The target is a molybdopterin synthase sulfur carrier subunit from Chloroflexota: MPLTVVVEFHGVPTVPITSKTIIFTSEQGNRITVRDVIEELLIIEPRLGGTIIDSDNNLLLSSYLGNINGEKFIEGNLDEMKDGDSLIVIPRMAGG

The starting binder was an antibody Fv: VH: EVQLVESGGGLVQPGGSLRLSCAASGFDLGSYYIHWVRQAPGKGLEWVASIIGSYDATYYADSVKGRFTISADTSKNTAYLQMNSLRAEDTAVYYCARGRYQKGMDYWGQGTLVTVSS VL: DIQMTQSPSSLSASVGDRVTITCRASQSIKFFLAWYQQKPGKAPKLLIYSADKLQSGVPSRFSGSRSGTDFTLTISSLQPEDFATYYCQQLHSDPLTFGQGTKVEIK

Predicted starting complex, target first:
């Protein structure tokens, strides 16, 4: 069964897209983490390297926050993502 | 069960300092906003400050910027509001509240009263 | 700063009445608007988030709607426990401003 996540960019002016859907095959594993999503996002959108992604460590740059489904902020990139989840990328300075 | 409990309110003279605590249970404080919202007697609600504990990301209303410091100790699941250079207009009940991204403040503490008076 | 203008400032109503309260944002806040209920001596309670989504545990007689920068809280059939003060709040951008409140009183 494929696992689908969406990465949403809220108020990120350097990124021309508002969202990106990422599909993981069953061969890519049963447990998908935020790190896995960032790694795949960088493959699909290499221009995010150095702009919002630290491509050496596969982490968001420190000027950005990650939130799952508008519910919880990520505490580490090993947080699990489930089918249908959204990873929301937000500038650190933006409130809300 | 999600709970927030404020403490540390009291009577203080103008120019004084006070530290409020917001003890959280039933959720990981680091994964949510913790907000401080105050309400002067007979008045409406005013947002004061927010923190996202996992990022140590802090936000302040202009009226308190430079005088108040919000912080969190995620190992104790507790947020704090250090209030310095207190003024009479800071007199209010101070609530702490949990927030989700852009989805309002879904759990509130009972409030703690701060009175700034000679 | 985004100003939230709430109206009316107070109203009187009877049990069973349909009550509407409005809140206008000074600029676009999209749908990032919450409604709270507050009873005397108590903390606010979240009723509605994202303009029209009902918070868990809130009775279905409460609903929210949006038309542009105008937001409405509706109580379809007022109950005795609904006599309280209601606040809107925008969550689009800092500062997270509240409306001035609407007091709903028994007629």

HC and LC denote the heavy and light chains, each numbered sequentially. All structures and binding outcomes here come from computation, not measurement.

The site included the target's N69 to E75 stretch, a neighboring patch around H10, I88 and I90, and its C-terminal end, R92 to G96. The first two HC loops gathered around target F73, while the third placed HC Y101 on the patch and HC R100 and K103 beside target E71.

The first variant combined HC S31P, Y32H, S54P and Y101F. Binding was expected to fall sharply relative to the starting design, and no reliable complex emerged. The serines had hydrogen-bonded along target F73 to E75, and HC Y101 to target H10. Proline lacks a backbone NH and phenylalanine a hydroxyl, so several bonds may have gone together.

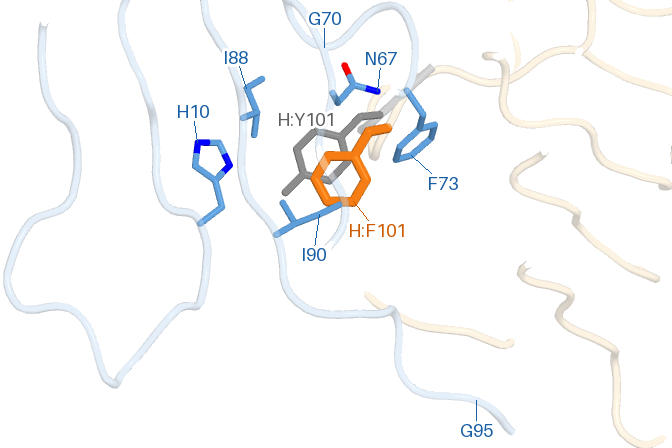
HC Y101F, old side chain in gray and new in orange, with target residues including H10, I88 and I90 in blue. Here and below, any dashes link polar atoms that lie close in one sampled model; the text counts only contacts that most of the models share.

After HC S54N and LC D94S, the binder was predicted to hold the target more tightly than the starting design. HC S54 had bonded to the backbone of target I74; the longer asparagine reached the backbones of both F73 and I74 and rested against I74. LC S94 settled against target G95, and removing an acid near the target's terminal carboxylate may have helped. Although HC S31 lost its bonds to target E75, this became the working design.

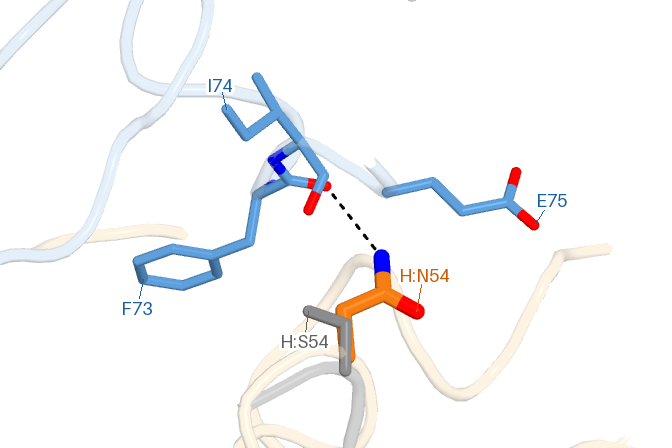
HC S54N with target F73, I74 and E75.

The variant bearing LC Q55E and L96K was modelled as engaging the target more tightly than the working design. LC L96 had only grazed the target's tail, whereas lysine lay against G96 and hydrogen-bonded to its backbone. A positive charge plausibly suits this negatively charged chain end. LC position 55 made no lasting contact either way, leaving its contribution unclear. Both substitutions were kept.

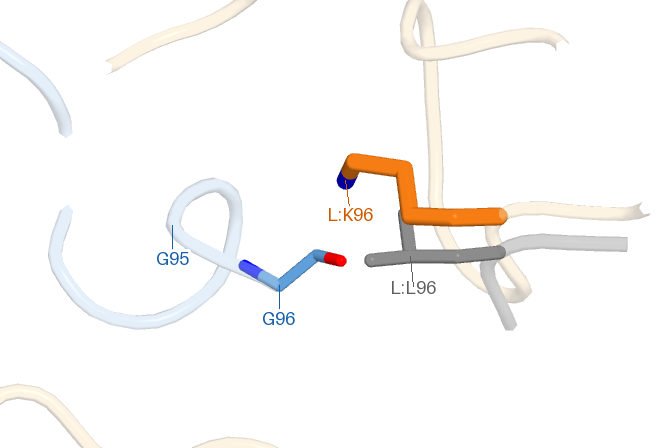
LC L96K with target G95 and G96.

With HC S31V and Y101D, binding was expected to drop far below that of the working design. The binder could not be placed reliably. HC Y101 had covered target I88 and I90, a greasy surface that a small, charged aspartate probably suits poorly. Branched valine may also have crowded the backbone bond between HC position 31 and target F73.

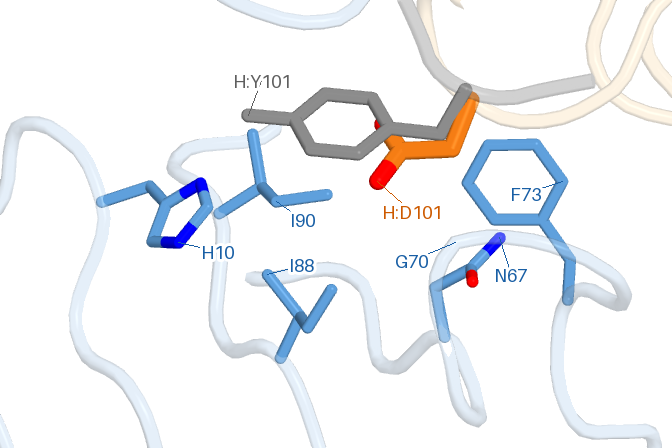
HC Y101D laid onto the earlier pose, with target H10, I88 and I90.

After HC I52M and K103L, the predicted grip was much looser than the working design's, with no dependable binding geometry. HC K103 had formed a salt bridge with target E71 and a hydrogen bond to the N69 backbone, neither of which a leucine side chain can supply. Methionine may also have disturbed the fit that HC I52 had against target F73.

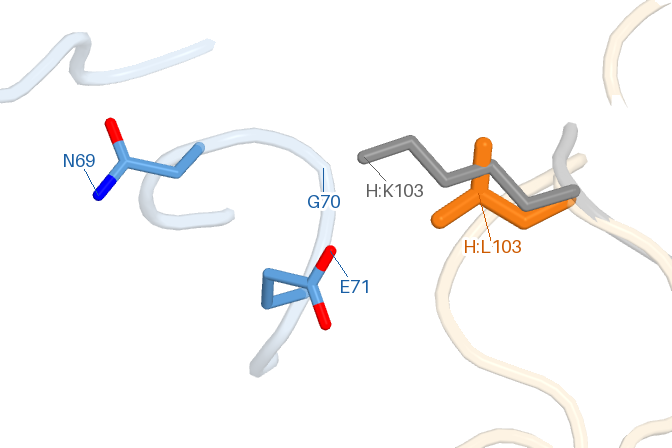
HC K103L laid onto the earlier pose, with target N69, G70 and E71.

The binder carrying HC D28T and Y33F plus LC K30D and F32D was predicted to engage more tightly than the working design. HC D28T removed a negative charge near target E75, probably easing repulsion. HC F33 gave up tyrosine's hydrogen bond to target G95 but stayed against F73 and touched G96, while LC K96 gained a bond to the G95 backbone. Neither substituted LC position contacted the target consistently, before or after. All four substitutions entered the working design, their individual effects unresolved.

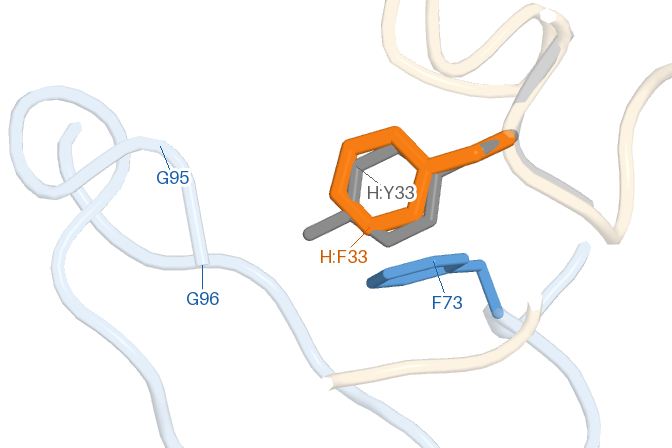
HC Y33F with target F73, G95 and G96.

Once HC A57E and R100Y were introduced, expected binding decreased greatly relative to the working design. HC E57 gained a salt bridge to target R92, but HC D56 lost its backbone bond to that residue. HC Y100 still touched target E71, yet the salt bridges from both HC positions 100 and 103 disappeared, as did the bond from LC K96 to target G95. The new ion pair apparently could not cover these losses.

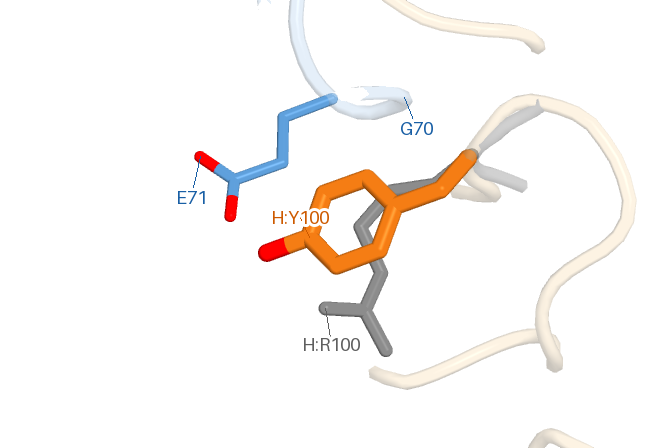
HC R100Y with target G70 and E71.

After HC Y32D and R100K, the modelled hold was far looser than the working design's. Lysine kept the positive charge but bonded to the backbone of target E71 instead of forming arginine's salt bridge. HC D32 lost the tyrosine's contact with target K72, and HC N54 let go of target I74. Preserving a charge did not preserve its interaction.

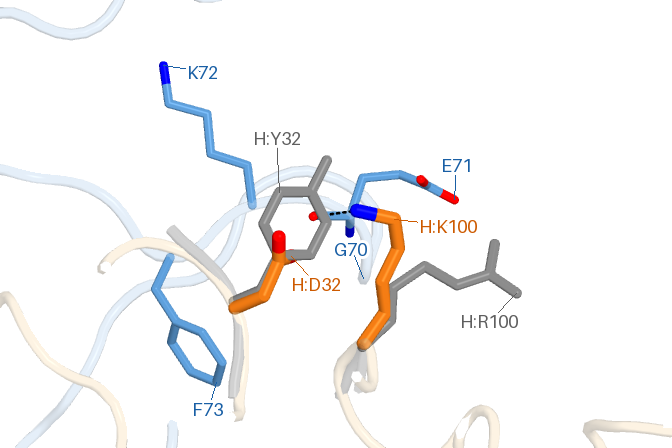
HC R100K and Y32D with target G70, E71, K72 and F73.

The variant with HC S31D and K103R was computed to engage much less tightly than the working design. Its placement was too uncertain to reveal why. Aspartate may have been repelled by nearby target E75, or arginine's bulkier tip may not have fitted where lysine paired with target E71.

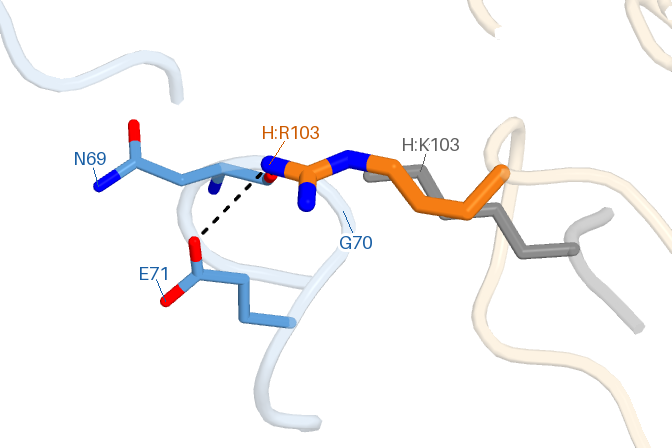
HC K103R with target N69, G70 and E71.

With HC A57D and Y101E, binding was expected to decline steeply from the working design's level, and no trustworthy arrangement was found. An acid at HC position 57 could in principle complement target R92. Glutamate at HC position 101, however, replaced a ring spanning target H10, G70, I88, I90 and G96, which seems the likelier cost.

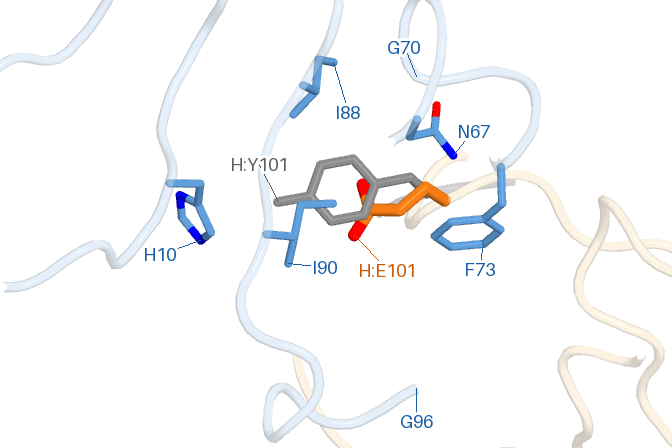
HC Y101E with target H10, G70, I88, I90 and G96.

After HC S31I and N54G, the binder was predicted to hold on far more loosely than the working design, without a well-defined position. Glycine removed the side chain that had bonded to the backbones of target F73 and I74. Isoleucine added bulk where HC S31 approached the same stretch, so both substitutions could have loosened this edge.

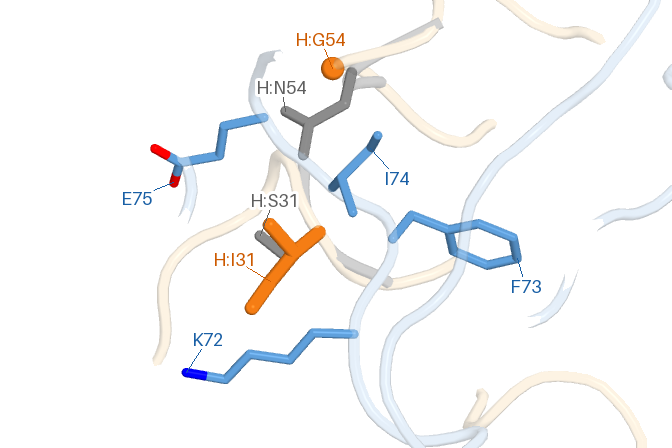
HC S31I and N54G laid onto the earlier pose, with target K72 to E75.

The binder bearing HC Y101P and LC S93D engaged much less tightly in the prediction than the working design did. No convincing complex formed. Proline removed the aromatic ring and probably constrained the loop differently. LC S93 had only brushed target A94, making it the less obvious suspect.

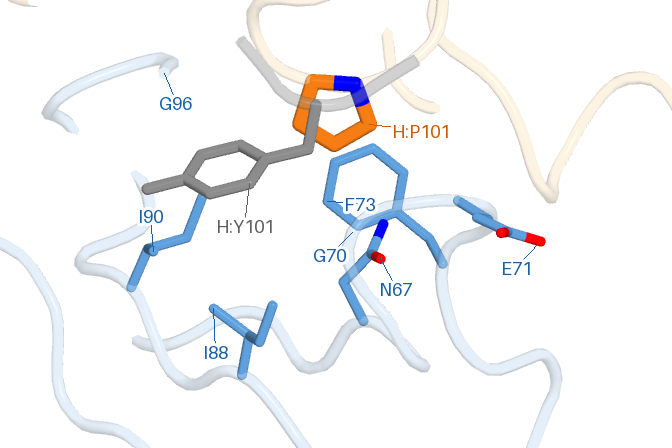
HC Y101P with target G70, I88, I90 and G96.

Once HC N54S and R100S were made, binding was expected to decrease relative to the working design. HC S54 retained a bond to target I74 but lost the one to F73. HC S100 bonded to the target G70 backbone, while both salt bridges to E71 vanished. New hydrogen bonds from HC S31 to target E75 and HC Y32 to target E71 may explain why the decline was milder than in the other variants replacing HC R100.

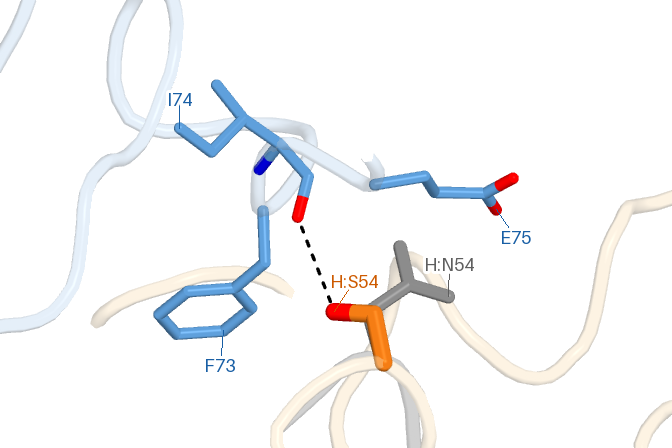
HC N54S with target F73, I74 and E75.

After HC D56S, Y101L and K103D with LC S94T, the computed hold was much looser than the working design's, and the binder's position was uncertain. Leucine preserved hydrophobicity but not tyrosine's reach or its ability to bond to target H10. HC D103 put an acid where lysine had paired with target E71. These seem likelier causes than the other two substitutions, since HC D56 had bonded through its backbone and LC S94 had made only glancing contact.

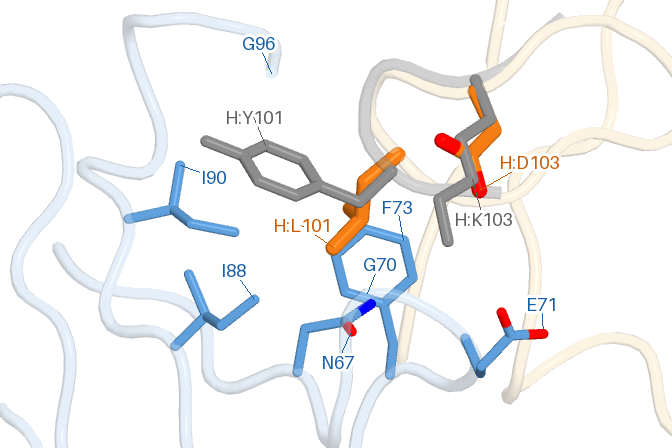
HC Y101L and K103D laid onto the earlier pose, with target E71, I88 and I90.

The variant combining HC Y32E, Y101N and K103L with LC H92N was predicted to engage far less tightly than the working design. It also sat elsewhere, with HC N101 touching target I22 and I44 and bonding to I23 and E40. HC L103 skimmed target I43 and I44, while HC E32 and LC N92 found no consistent partner. Losing the contacts with target K72, E71 and the I88 patch probably left too little to favor the original site.

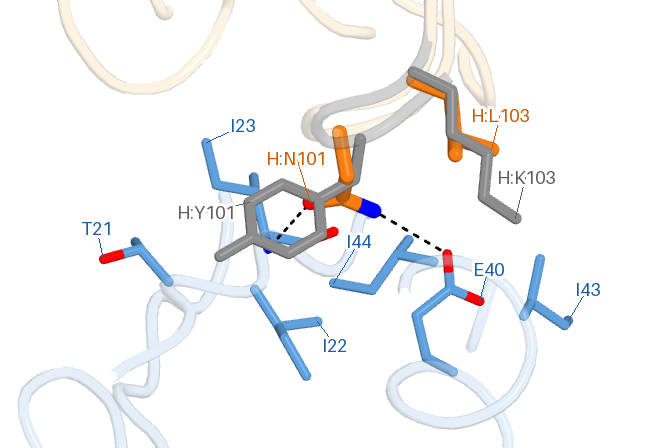
HC Y101N and K103L, with the old binder laid onto the new pose beside target I22, I23, E40, I43 and I44.

The best design overall carried HC D28T, Y33F and S54N with LC K30D, F32D, Q55E, D94S and L96K. It had a confidently modelled interface and far better predicted binding than the start: VH: EVQLVESGGGLVQPGGSLRLSCAASGFTLGSYFIHWVRQAPGKGLEWVASIIGNYDATYYADSVKGRFTISADTSKNTAYLQMNSLRAEDTAVYYCARGRYQKGMDYWGQGTLVTVSS VL: DIQMTQSPSSLSASVGDRVTITCRASQSIDFDLAWYQQKPGKAPKLLIYSADKLESGVPSRFSGSRSGTDFTLTISSLQPEDFATYYCQQLHSSPKTFGQGTKVEIK

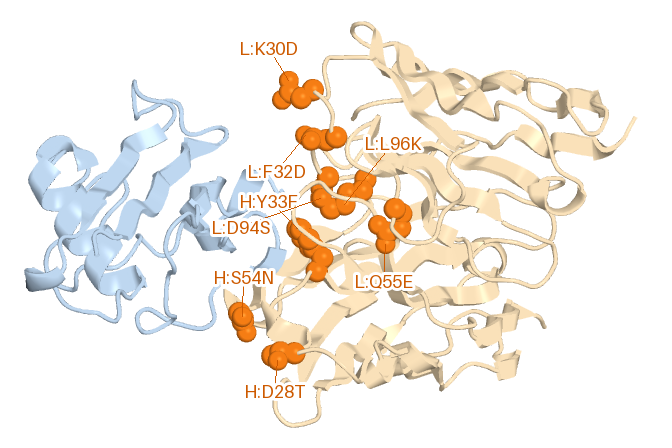
The final complex, with the target pale blue, the binder pale orange and side chains that differ from the start as orange spheres.

Against this target, the predictions favored tyrosine at HC 101 to cover target I88 and I90 and bond to H10, with arginine at HC 100 and lysine at HC 103 to pair with target E71. Along target K72 to E75, they favored a small serine at HC 31, tyrosine at HC 32 and a hydrogen-bonding asparagine at HC 54. HC F33, I52 and Y55 supplied hydrophobic surface around target F73, while HC Y55, D56, A57 and Y59 held target R92. Near the terminal glycines, the preferred combination was lysine at LC 96 and a neutral serine at LC 94.

The predictions argued against acids near target E71, E75 or the C-terminus, larger residues or proline at HC 31, and replacements of HC R100, Y101 or K103, even conservative ones. Because substitutions always came in groups, each single-position preference remains an inference.